The target is L-fuculose phosphate aldolase from the Terrabacteria group: MDIKEISRLKEEMCEIGYRIQNNGFVAANDGNITVKIDEGQYLVTPTGASKGYMKPGMISIVNEEGEILDGLFKPSSEFKVHLCVYKHRPDARSVIHTHPPIATAYAVAGIPLDKYFLPEGICGIGSVPIVPYAIPGSQELADSMIPYLKDHNALLLENHGAVTVGNSLSEAYFKTETLEYSAKIMLLTSLIGRSHELPKEEIDKLLTRIREENPKLVHPGYRKYNSI

The starting binder is a 114-residue nanobody (VHH): QVQLVESGGGLVQAGGSLRLSCAASGSISSFGFSGWYRQAPGKQRELVAAITGGGETGYADSVKGRFTLSRDNAKNTVYLQMNSLKPEDTAVYYCNVGSKDSYWGQGTQVTVSS

The predicted pose of the binder on its target:
């Protein structure tokens, strides 16, 4: 990847970080963004920095060991989580870890986001499972995601937060927005006291139309009706 | 509005030391980033030292071990201690504070003679 595209990605990472902080998807210095630029080479957000206050010069290039190849700052302490995704998802080009409050509340409650209320949620993120708790930044947490990575582009991390996966930085970010929006609707319908999902037949029609419009599109995670 | 004033530049012989200061005036809503850039004639401006809001410091390889960044929050001032200076360090040094709404000083000249 050439130097101009790397510079553009660093600028985009800073803009996405601003949007993440501004939308309240992280507190303090929480959250981290990575972009795969070549085999074994990743753009990473710095540890100990607010994602809303980054400059392009704070984005480092690291290898698979987290060693700095270029830049001033060490990667986020949770880089192992991102590396696990890239290892098991060759199609992934970006991974975002955030703590969106409503989605995280469901991760705390042990309630996965697997109700198909909205076409945009179904198409954008599908069902969202909860990965078992492990200490943040540990290899154990990274390993606990493995069974879910084949079939999902959004994961809740039990008592922790969320991970989204995209074939671009913007796609990974939009899945974060859709995740929190879907969690909000699930919360609001629980407060109303009634909800119903779209019937399977309507979901199948929706996904068929999407495949017809984009025959090469890798399907977003969609496992509720298909046993693992 | 925030204004940044750099000082402490000058002419120094190779192997010498300088201490740059960057004093902020006015209210700053966030210090999430504080850093020193430099620009040599005909070259692009480069980040040489920075500190995050969480206190993590980072240095370009060309200055690591020779430059030390510090911040005094009570005085709204960022310092750059530059030791073992080389002619290659000759540049205008700029203080930058903030991120999306960031602020720049006017720059201070550092000249290192051989």
């Amino acid at each position: 990847m050439d130097i101009k595209e790397i510079s553009r990605l660093k600028e985009e990472m800073c803009e996405i970080g601003y949007r993440i902080q501004n939308n309240g998807f992280v507190a303090a210095n929480d959250g981290n963004i990575t972009v795969k630029i070549d085999e074994g080479q990743y753009l990473v957000t710095p540890t100990g920095a607010s994602k809303g206050y980054m400059k392009p010069g704070m984005i480092s290039i690291v290898n698979e060991e987290g060693e700095i190849l270029d830049g001033l700052f060490k990667p986020s302490s949770e880089f192992k989580v991102h590396l696990c995704v890239y290892k098991h998802r060759p199609d992934a080009r970006s991974v975002i870890h955030t703590h969106p409050p409503i989605a995280t509340a469901y991760a705390v409650a042990g309630i996965p986001l697997d109700k198909y209320f909205l076409p945009e949620g179904i198409c954008g993120i599908g069902s969202v499972p909860i990965v078992p708790y492990a200490i943040p930044g540990s290899q154990e947490l990274a390993d606990s995601m493995i069974p879910y990575l084949k079939d999902h582009n959004a994961l809740l991390l039990e008592n922790h937060g969320a991970v989204t996966v995209g074939n671009s930085l913007s796609e990974a970010y939009f899945k974060t927005e859709t995740l929190e929006y879907s969690a909000k609707i699930m919360l609001l319908t629980s407060l109303i006291g009634r909800s119903h999902e779209l019937p399977k037949e309507e979901i199948d029609k929706l996904l068929t139309r999407i495949r017809e419009e984009n025959p090469k599109l890798v399907h977003p995670g969609y496992r509720k009706y298909n046993s693992i | 509005q925030v204004q940044l004033v750099e000082s402490g530049g000058g002419l120094v012989q190779a192997g010498g030391s300088l201490r740059l200061s960057c004093a902020a005036s006015g209210s700053i809503s966030s210090f999430g980033f504080s850093g020193w850039y430099r620009q040599a004639p005909g070259k692009q401006r480069e980040l040489v030292a920075a500190i995050t809001g969480g206190g993590e410091t980072g240095y370009a390889d060309s200055v690591k071990g020779r430059f030390t960044l510090s911040r005094d929050n009570a005085k709204n001032t960022v310092y750059l201690q530059m030791n073992s200076l080389k002619p290659e360090d000759t540049a205008v040094y700029y203080c930058n504070v903030g991120s999306k709404d960031s602020y720049w000083g006017q720059g201070t000249q550092v000249t290192v003679s051989s």

Numbering runs sequentially along each chain, with no antibody scheme. Nothing here is measured: structures and outcomes alike are computed predictions.

The site is mostly loop. Target residues P46 to K55 offer backbone groups for hydrogen bonding, the aromatic ring of Y53 and the positive charge of K55. Nearby, the target's helical M58 and loop residues L72 and F73 provide a hydrophobic surface.

In the starting nanobody, F33 of CDR1 rests against target K55 and M58, and framework L47 against target G57 and L72. In CDR2, A50 and T52 meet target F73, E56 meets target T47, and both T52 and G54 hydrogen-bond to the backbone of target G48. In CDR3, S99 lies along target Y53 and M54, K100 forms a salt bridge with target E15, and S102 hydrogen-bonds to target K55.

## Step 1: G54I

What G54I produces, in the prediction, is weaker binding. This CDR2 glycine makes a main-chain hydrogen bond with the backbone of target G48, whereas the isoleucine variant cannot be placed reliably on the target. Glycine allows close approaches and backbone angles that a β-branched residue resists, which may be what this loop needs. The starting design remains the running best.

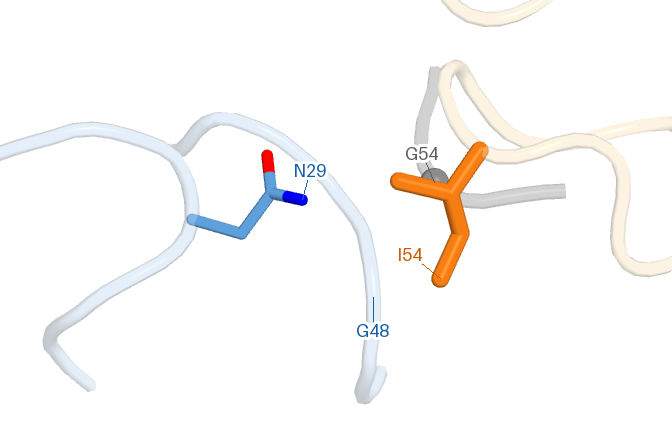
G54I near target N29 and G48, with the old side chain in gray, the new one in orange and target residues in blue. In every panel, a dashed line is a polar contact in that particular model; a bond that most other predictions lack is treated as absent in the text.

## Step 2: G32Y

The G32Y variant's predicted affinity stays about level with the running best. In CDR1, G32 only grazes target Y53. Tyrosine settles against that ring, and binder E56 picks up a contact with target G48. The extra packing brings no evident benefit, and the change is not kept.

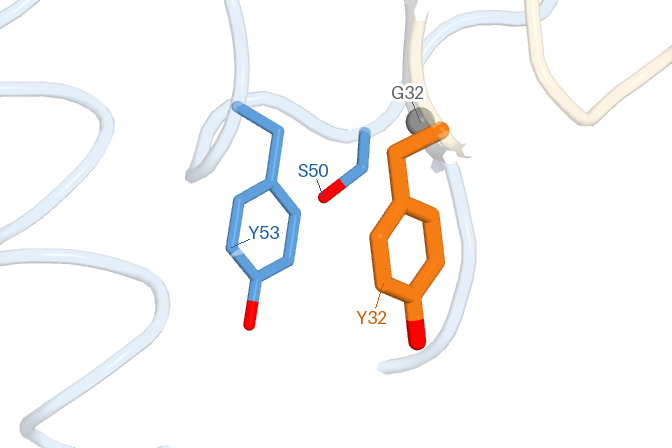
G32Y beside target S50 and Y53.

## Step 3: S99G

For the S99G variant, we'd expect binding on par with the running best's. The CDR3 serine hydrogen-bonds to the backbone of target G52 and lies against target Y53 and M54, while glycine merely brushes target Y53 and K55. Either the serine's contacts are worth little or glycine's flexibility offsets their loss. The running best is unchanged.

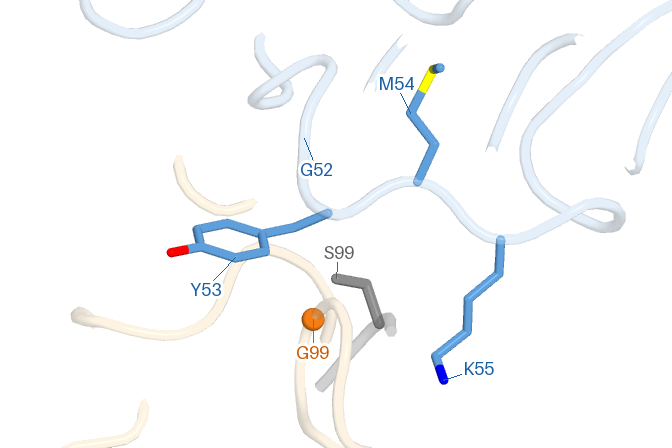
S99G alongside target G52, Y53, M54 and K55.

## Step 4: G32N

The G32N variant is predicted to bind the target more avidly than the running best. Where glycine hardly reached target Y53, asparagine fits against target A49, S50 and Y53 and hydrogen-bonds to the backbone of the latter two. Binder K100 also gains contact with target Y53, while binder F33 loses target K55.

An amide can both donate and accept hydrogen bonds, so it suits an exposed stretch of main chain. Since tyrosine added packing here to no effect, those bonds are the likely source of the gain. G32N is carried forward.

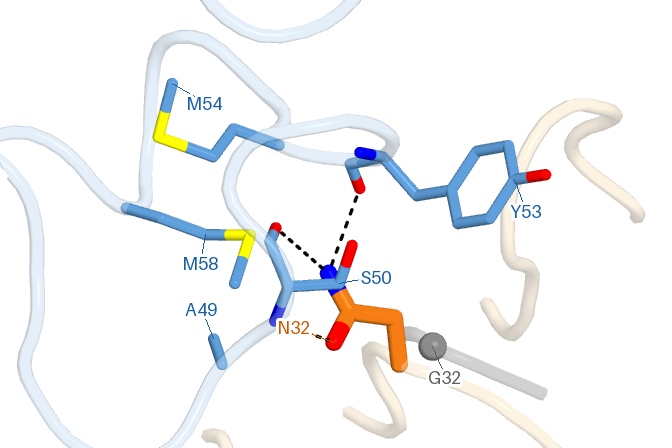
G32N with target A49, S50, Y53, M54 and M58.

## Step 5: G58D

According to the structural model, G58D sharply decreases binding to the target. Binder G58, in CDR2, sits at the fringe of target L72 and F73, and with aspartate no trustworthy binding arrangement emerges. A side chain may simply be hard to accommodate here, and a carboxylate is also a poor partner for hydrophobic neighbours. The glycine stays.

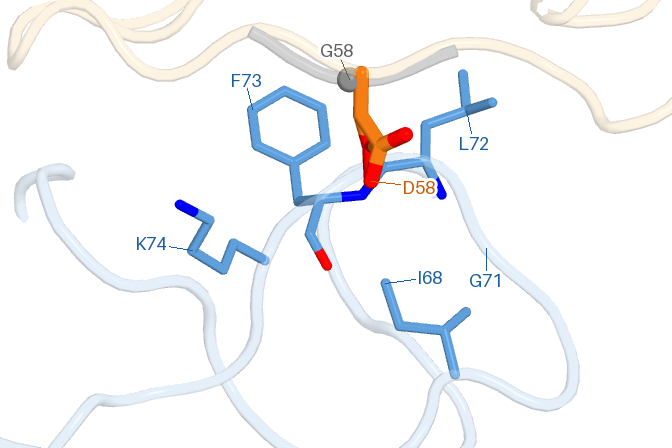
G58D near target G71, L72, F73 and K74.

## Step 6: K100Y

What K100Y produces is weaker predicted binding. In the running best, this CDR3 lysine leans on target Y53. Tyrosine keeps that contact and adds target Y18, so the contacts alone don't explain the loss. The change is dropped.

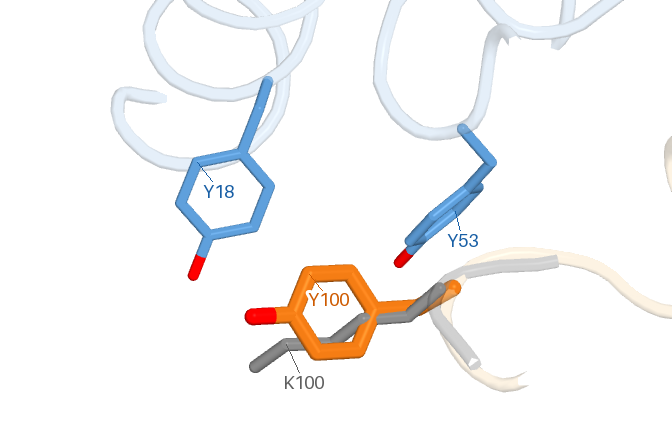
K100Y with target Y18 and Y53.

## Step 7: Y59M/K100Y

The Y59M/K100Y variant's computed affinity sinks below the running best. Binder position 59, in CDR2, only skims target L72, whether it is tyrosine or methionine. Binder Y100 again adds target Y18 to the lysine's contact with Y53, this time with a hydrogen bond from its backbone to target K55. The result resembles K100Y alone, so Y59M apparently offers no rescue. Neither change is kept.

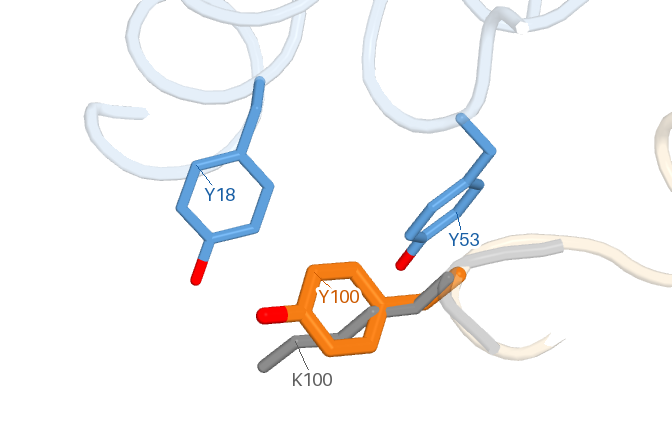
The K100Y change of Y59M/K100Y, with target Y18 and Y53.

## Step 8: N32P/S99G

For the N32P/S99G variant, we'd expect weaker binding than the running best's. Proline still meets target Y53, but gives up the asparagine's packing against target A49 and S50 and its hydrogen bonds to the target backbone. Binder G99 retains the serine's main-chain bond to target K55 but no longer rests on target Y53. Binder F33 and S102 both gain contacts with target K55.

Since S99G was neutral in the starting design, suspicion falls on the proline, which has no side-chain amide and constrains CDR1. Both changes are set aside.

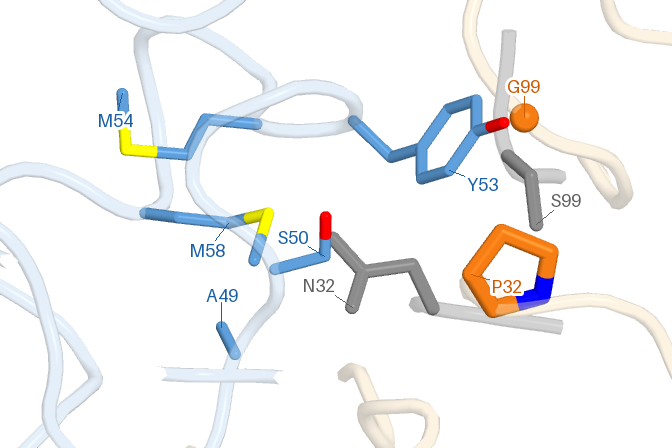
N32P/S99G with target A49, S50, Y53, M54 and M58.

## Step 9: G98F

The G98F variant is expected to bind more avidly than the running best. This CDR3 glycine has no persistent contact with the target, whereas phenylalanine lies across target Y53, M54 and K55. Binder N96 gains a hydrogen bond to target K55, while binder S99 lets go of target Y53 and K55.

A phenyl ring is a good match for a tyrosine ring and the aliphatic stem of a lysine, and the newly covered surface plausibly outweighs what S99 surrenders. G98F joins G32N in the running best.

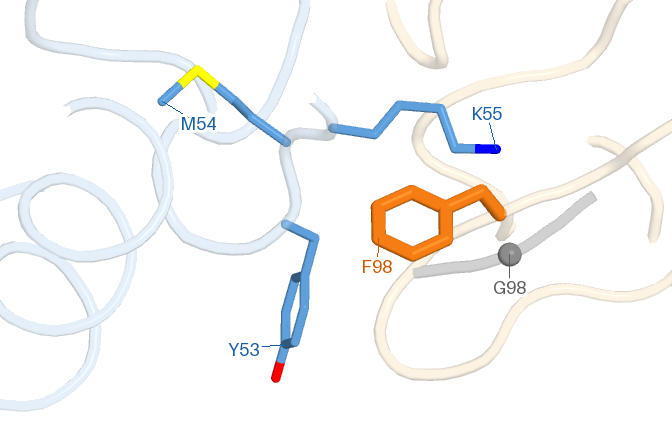
G98F beside target Y53, M54 and K55.

## Step 10: S99G/K100P

According to the structural model, S99G/K100P increases binding to the target. The contacts don't show why: binder position 99 still just brushes target Y53, and proline rests on that ring as lysine did. A flexible glycine followed by a rigid proline may favor a CDR3 conformation that presents F98 well, but neither change is tested alone in this background. Both are carried forward.

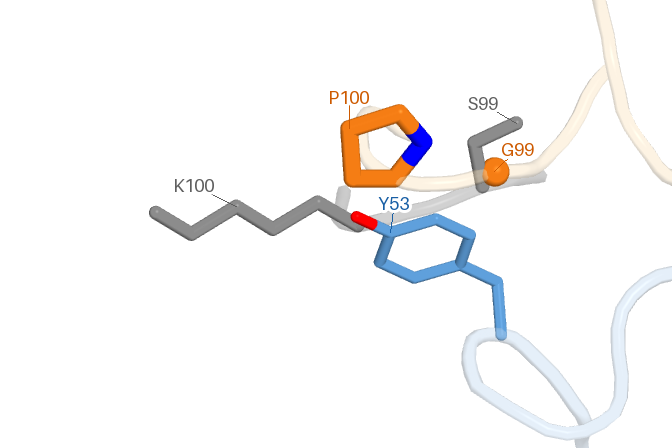
S99G/K100P next to target Y53.

## Step 11: G54I/P100V

What G54I/P100V produces is much weaker modelled binding. Binder I54 touches target G48 but lacks the glycine's backbone hydrogen bond to it. Valine keeps the proline's contact with target Y53, and binder F33 loses target P46. G54I was already unfavorable alone, making it a likely contributor, although removing the proline's constraint on CDR3 may add to the damage. Neither change is kept.

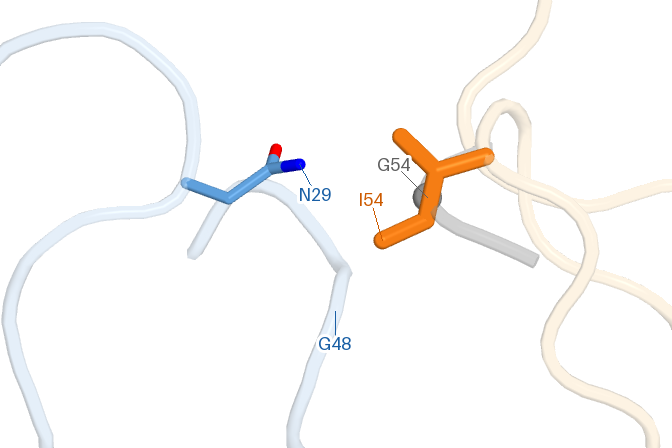
The G54I change of G54I/P100V, with target N29 and G48.

## Step 12: F33L

The F33L variant's predicted affinity stays roughly level with the running best. The CDR1 phenylalanine contacts target P46, A49, M58 and F73. Leucine holds on to target M58 and F73 and exchanges the others for K55. Binder Y37 gains a hydrogen bond to target K55, while binder A50 loses target F73. A smaller hydrophobic residue seems to serve about as well, but with no advantage to it, F33 stays.

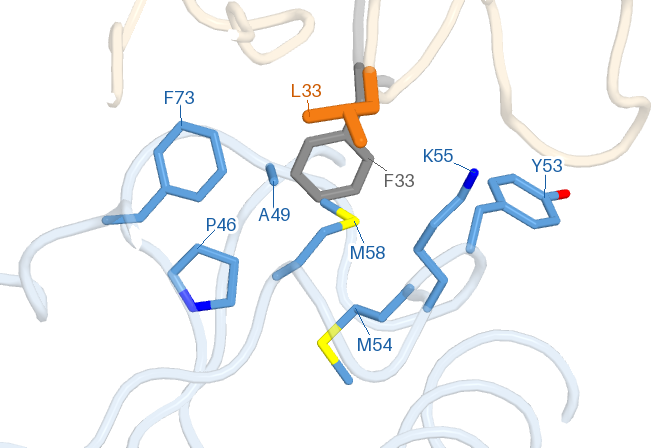
F33L among target P46, A49, K55, M58 and F73.

## Step 13: F98N/P100K

For the F98N/P100K variant, we'd expect far weaker binding than the running best's. Asparagine reaches only target K55, abandoning the phenylalanine's contacts with target Y53 and M54. Lysine, like proline, rests on target Y53, and binder F33 slips away from target P46 and A49. Losing the aromatic cover is a natural explanation, but the proline goes at the same time, so the cost can't be apportioned. F98 and P100 remain.

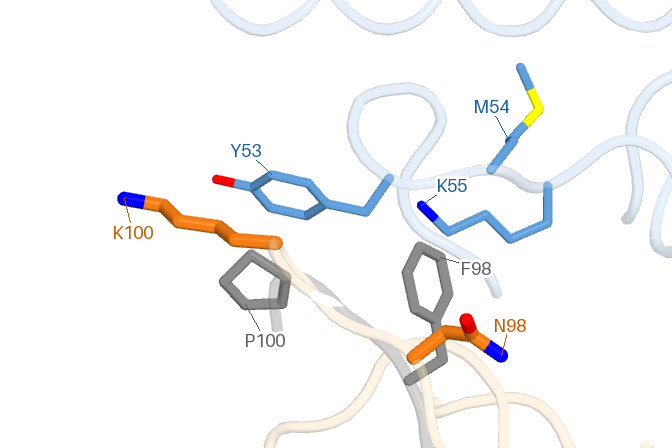
F98N/P100K with target Y53, M54 and K55.

## Step 14: G58Y

The G58Y variant is predicted to bind far less avidly than the running best. Glycine makes only glancing contact with target L72 and F73, and the tyrosine variant finds no dependable position on the target. An aromatic ring ought to suit those neighbours, so seeing it fare like aspartate points to limited room or a backbone need for glycine, more than to charge. The change is dropped.

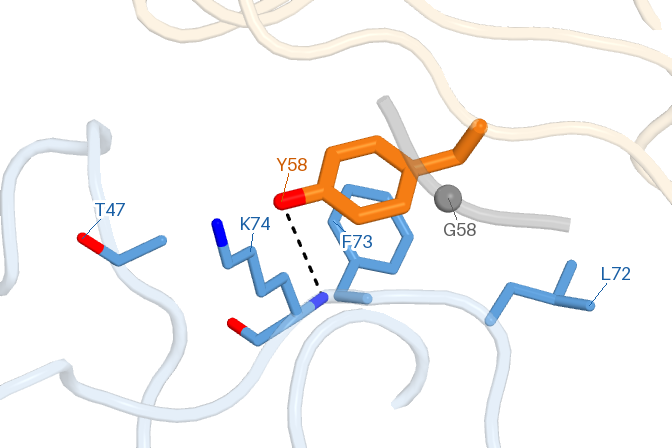
G58Y near target T47, L72, F73 and K74.

## Step 15: G53I/S102E

According to the structural model, G53I/S102E increases binding to the target. In CDR2, G53 grazes target G48, and isoleucine extends that light touch to target N29, A49 and S50. In CDR3, S102 scarcely reaches target K55, while the longer, negatively charged glutamate forms a salt bridge with it. That charge pair is the more obvious explanation, though no variant separates the two changes. Both enter the running best.

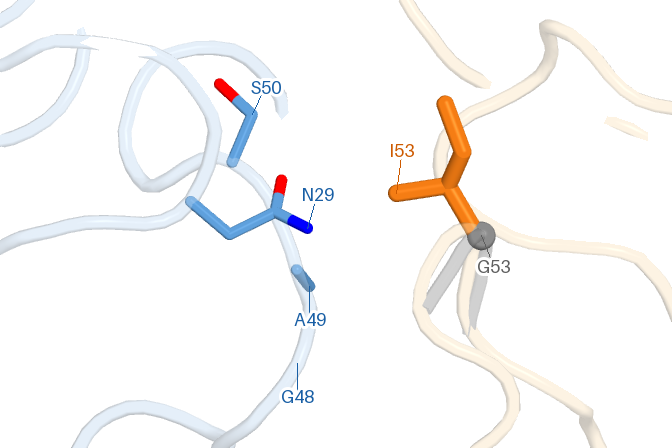
The G53I change of G53I/S102E, with target N29, G48, A49 and S50.

## Step 16: F33Y

What F33Y produces, in the prediction, is weaker binding. Tyrosine preserves the phenylalanine's contacts with target A49, M58 and F73 but loses P46. Leucine also lost target P46, with no net penalty, so that is unlikely to be the whole story. More plausibly, the added hydroxyl is costly to bury in this nonpolar patch. F33 is retained.

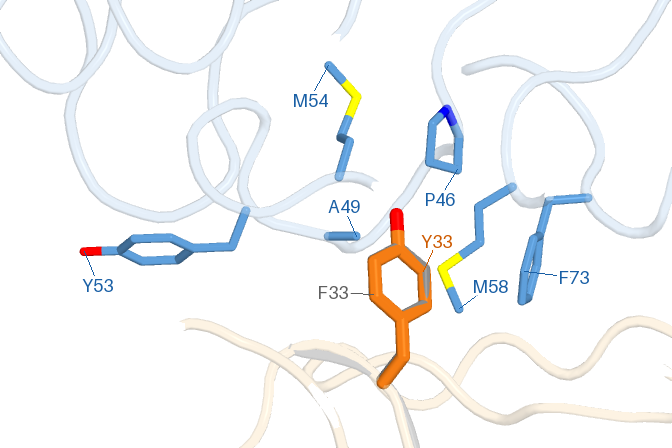
F33Y among target P46, A49, M58 and F73.

## Step 17: G58Y

With G53I/S102E now in place, the G58Y variant's computed affinity sinks far below the running best. Where glycine only skirted target L72 and F73, tyrosine now presses against both and against target K74, whose backbone it hydrogen-bonds. Binder Y37 and N96 gain hydrogen bonds to target K55. However, binder L47 shifts from target L72 to F73, and binder F33 loses target P46 and A49.

The spread of these effects suggests that making room for the ring disturbs how the whole nanobody sits, at a cost the new contacts don't repay. The change is not kept.

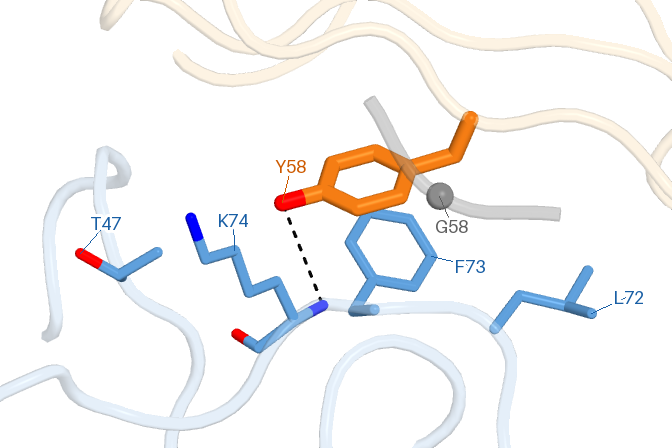
G58Y with target T47, L72, F73 and K74.

## The resulting design

The overall best design comes from step 15 and carries G32N/G53I/G98F/S99G/K100P/S102E: QVQLVESGGGLVQAGGSLRLSCAASGSISSFNFSGWYRQAPGKQRELVAAITIGGETGYADSVKGRFTLSRDNAKNTVYLQMNSLKPEDTAVYYCNVFGPDEYWGQGTQVTVSS

It is predicted to bind far better than the starting nanobody, and its interface is modelled with confidence.

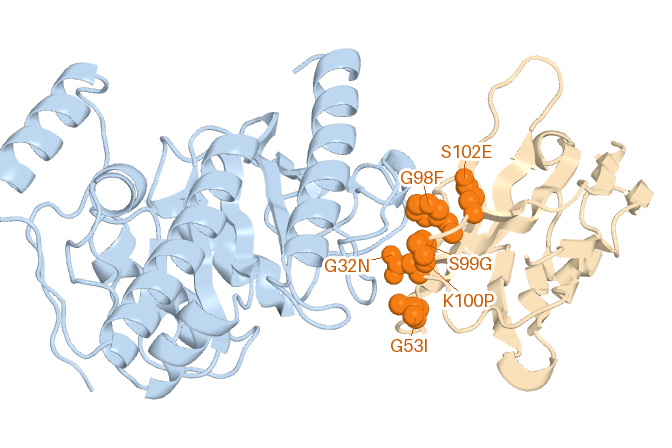
The whole final complex, with the target in pale blue, the binder in pale orange and the side chains that differ from the start as orange spheres.

## What this target wants

The predictions favor a binder that hydrogen-bonds to the target's loop backbone and covers the hydrophobic side chains around it. A compact amide at binder position 32 engages the main chain of target S50 and Y53, while binder T52 and G54 hold that of target G48. Binder position 33 needs a nonpolar side chain, phenylalanine or leucine, against target M58 and F73, with binder L47 and A50 alongside on target L72 and F73.

In CDR3, the predictions favor phenylalanine at 98 across target Y53, M54 and K55, followed by the G99 and P100 pair. They also favor glutamate at binder position 102 opposite target K55, at least in combination with binder I53.

They argue against replacing the binder's glycines at 54 and 58, putting tyrosine at 33 or 100, and making combined changes that remove N32 or F98. Added bulk is favored where it seems to fill open space, as at binder position 98, and is best avoided where it appears to unseat the existing interface, as at 58.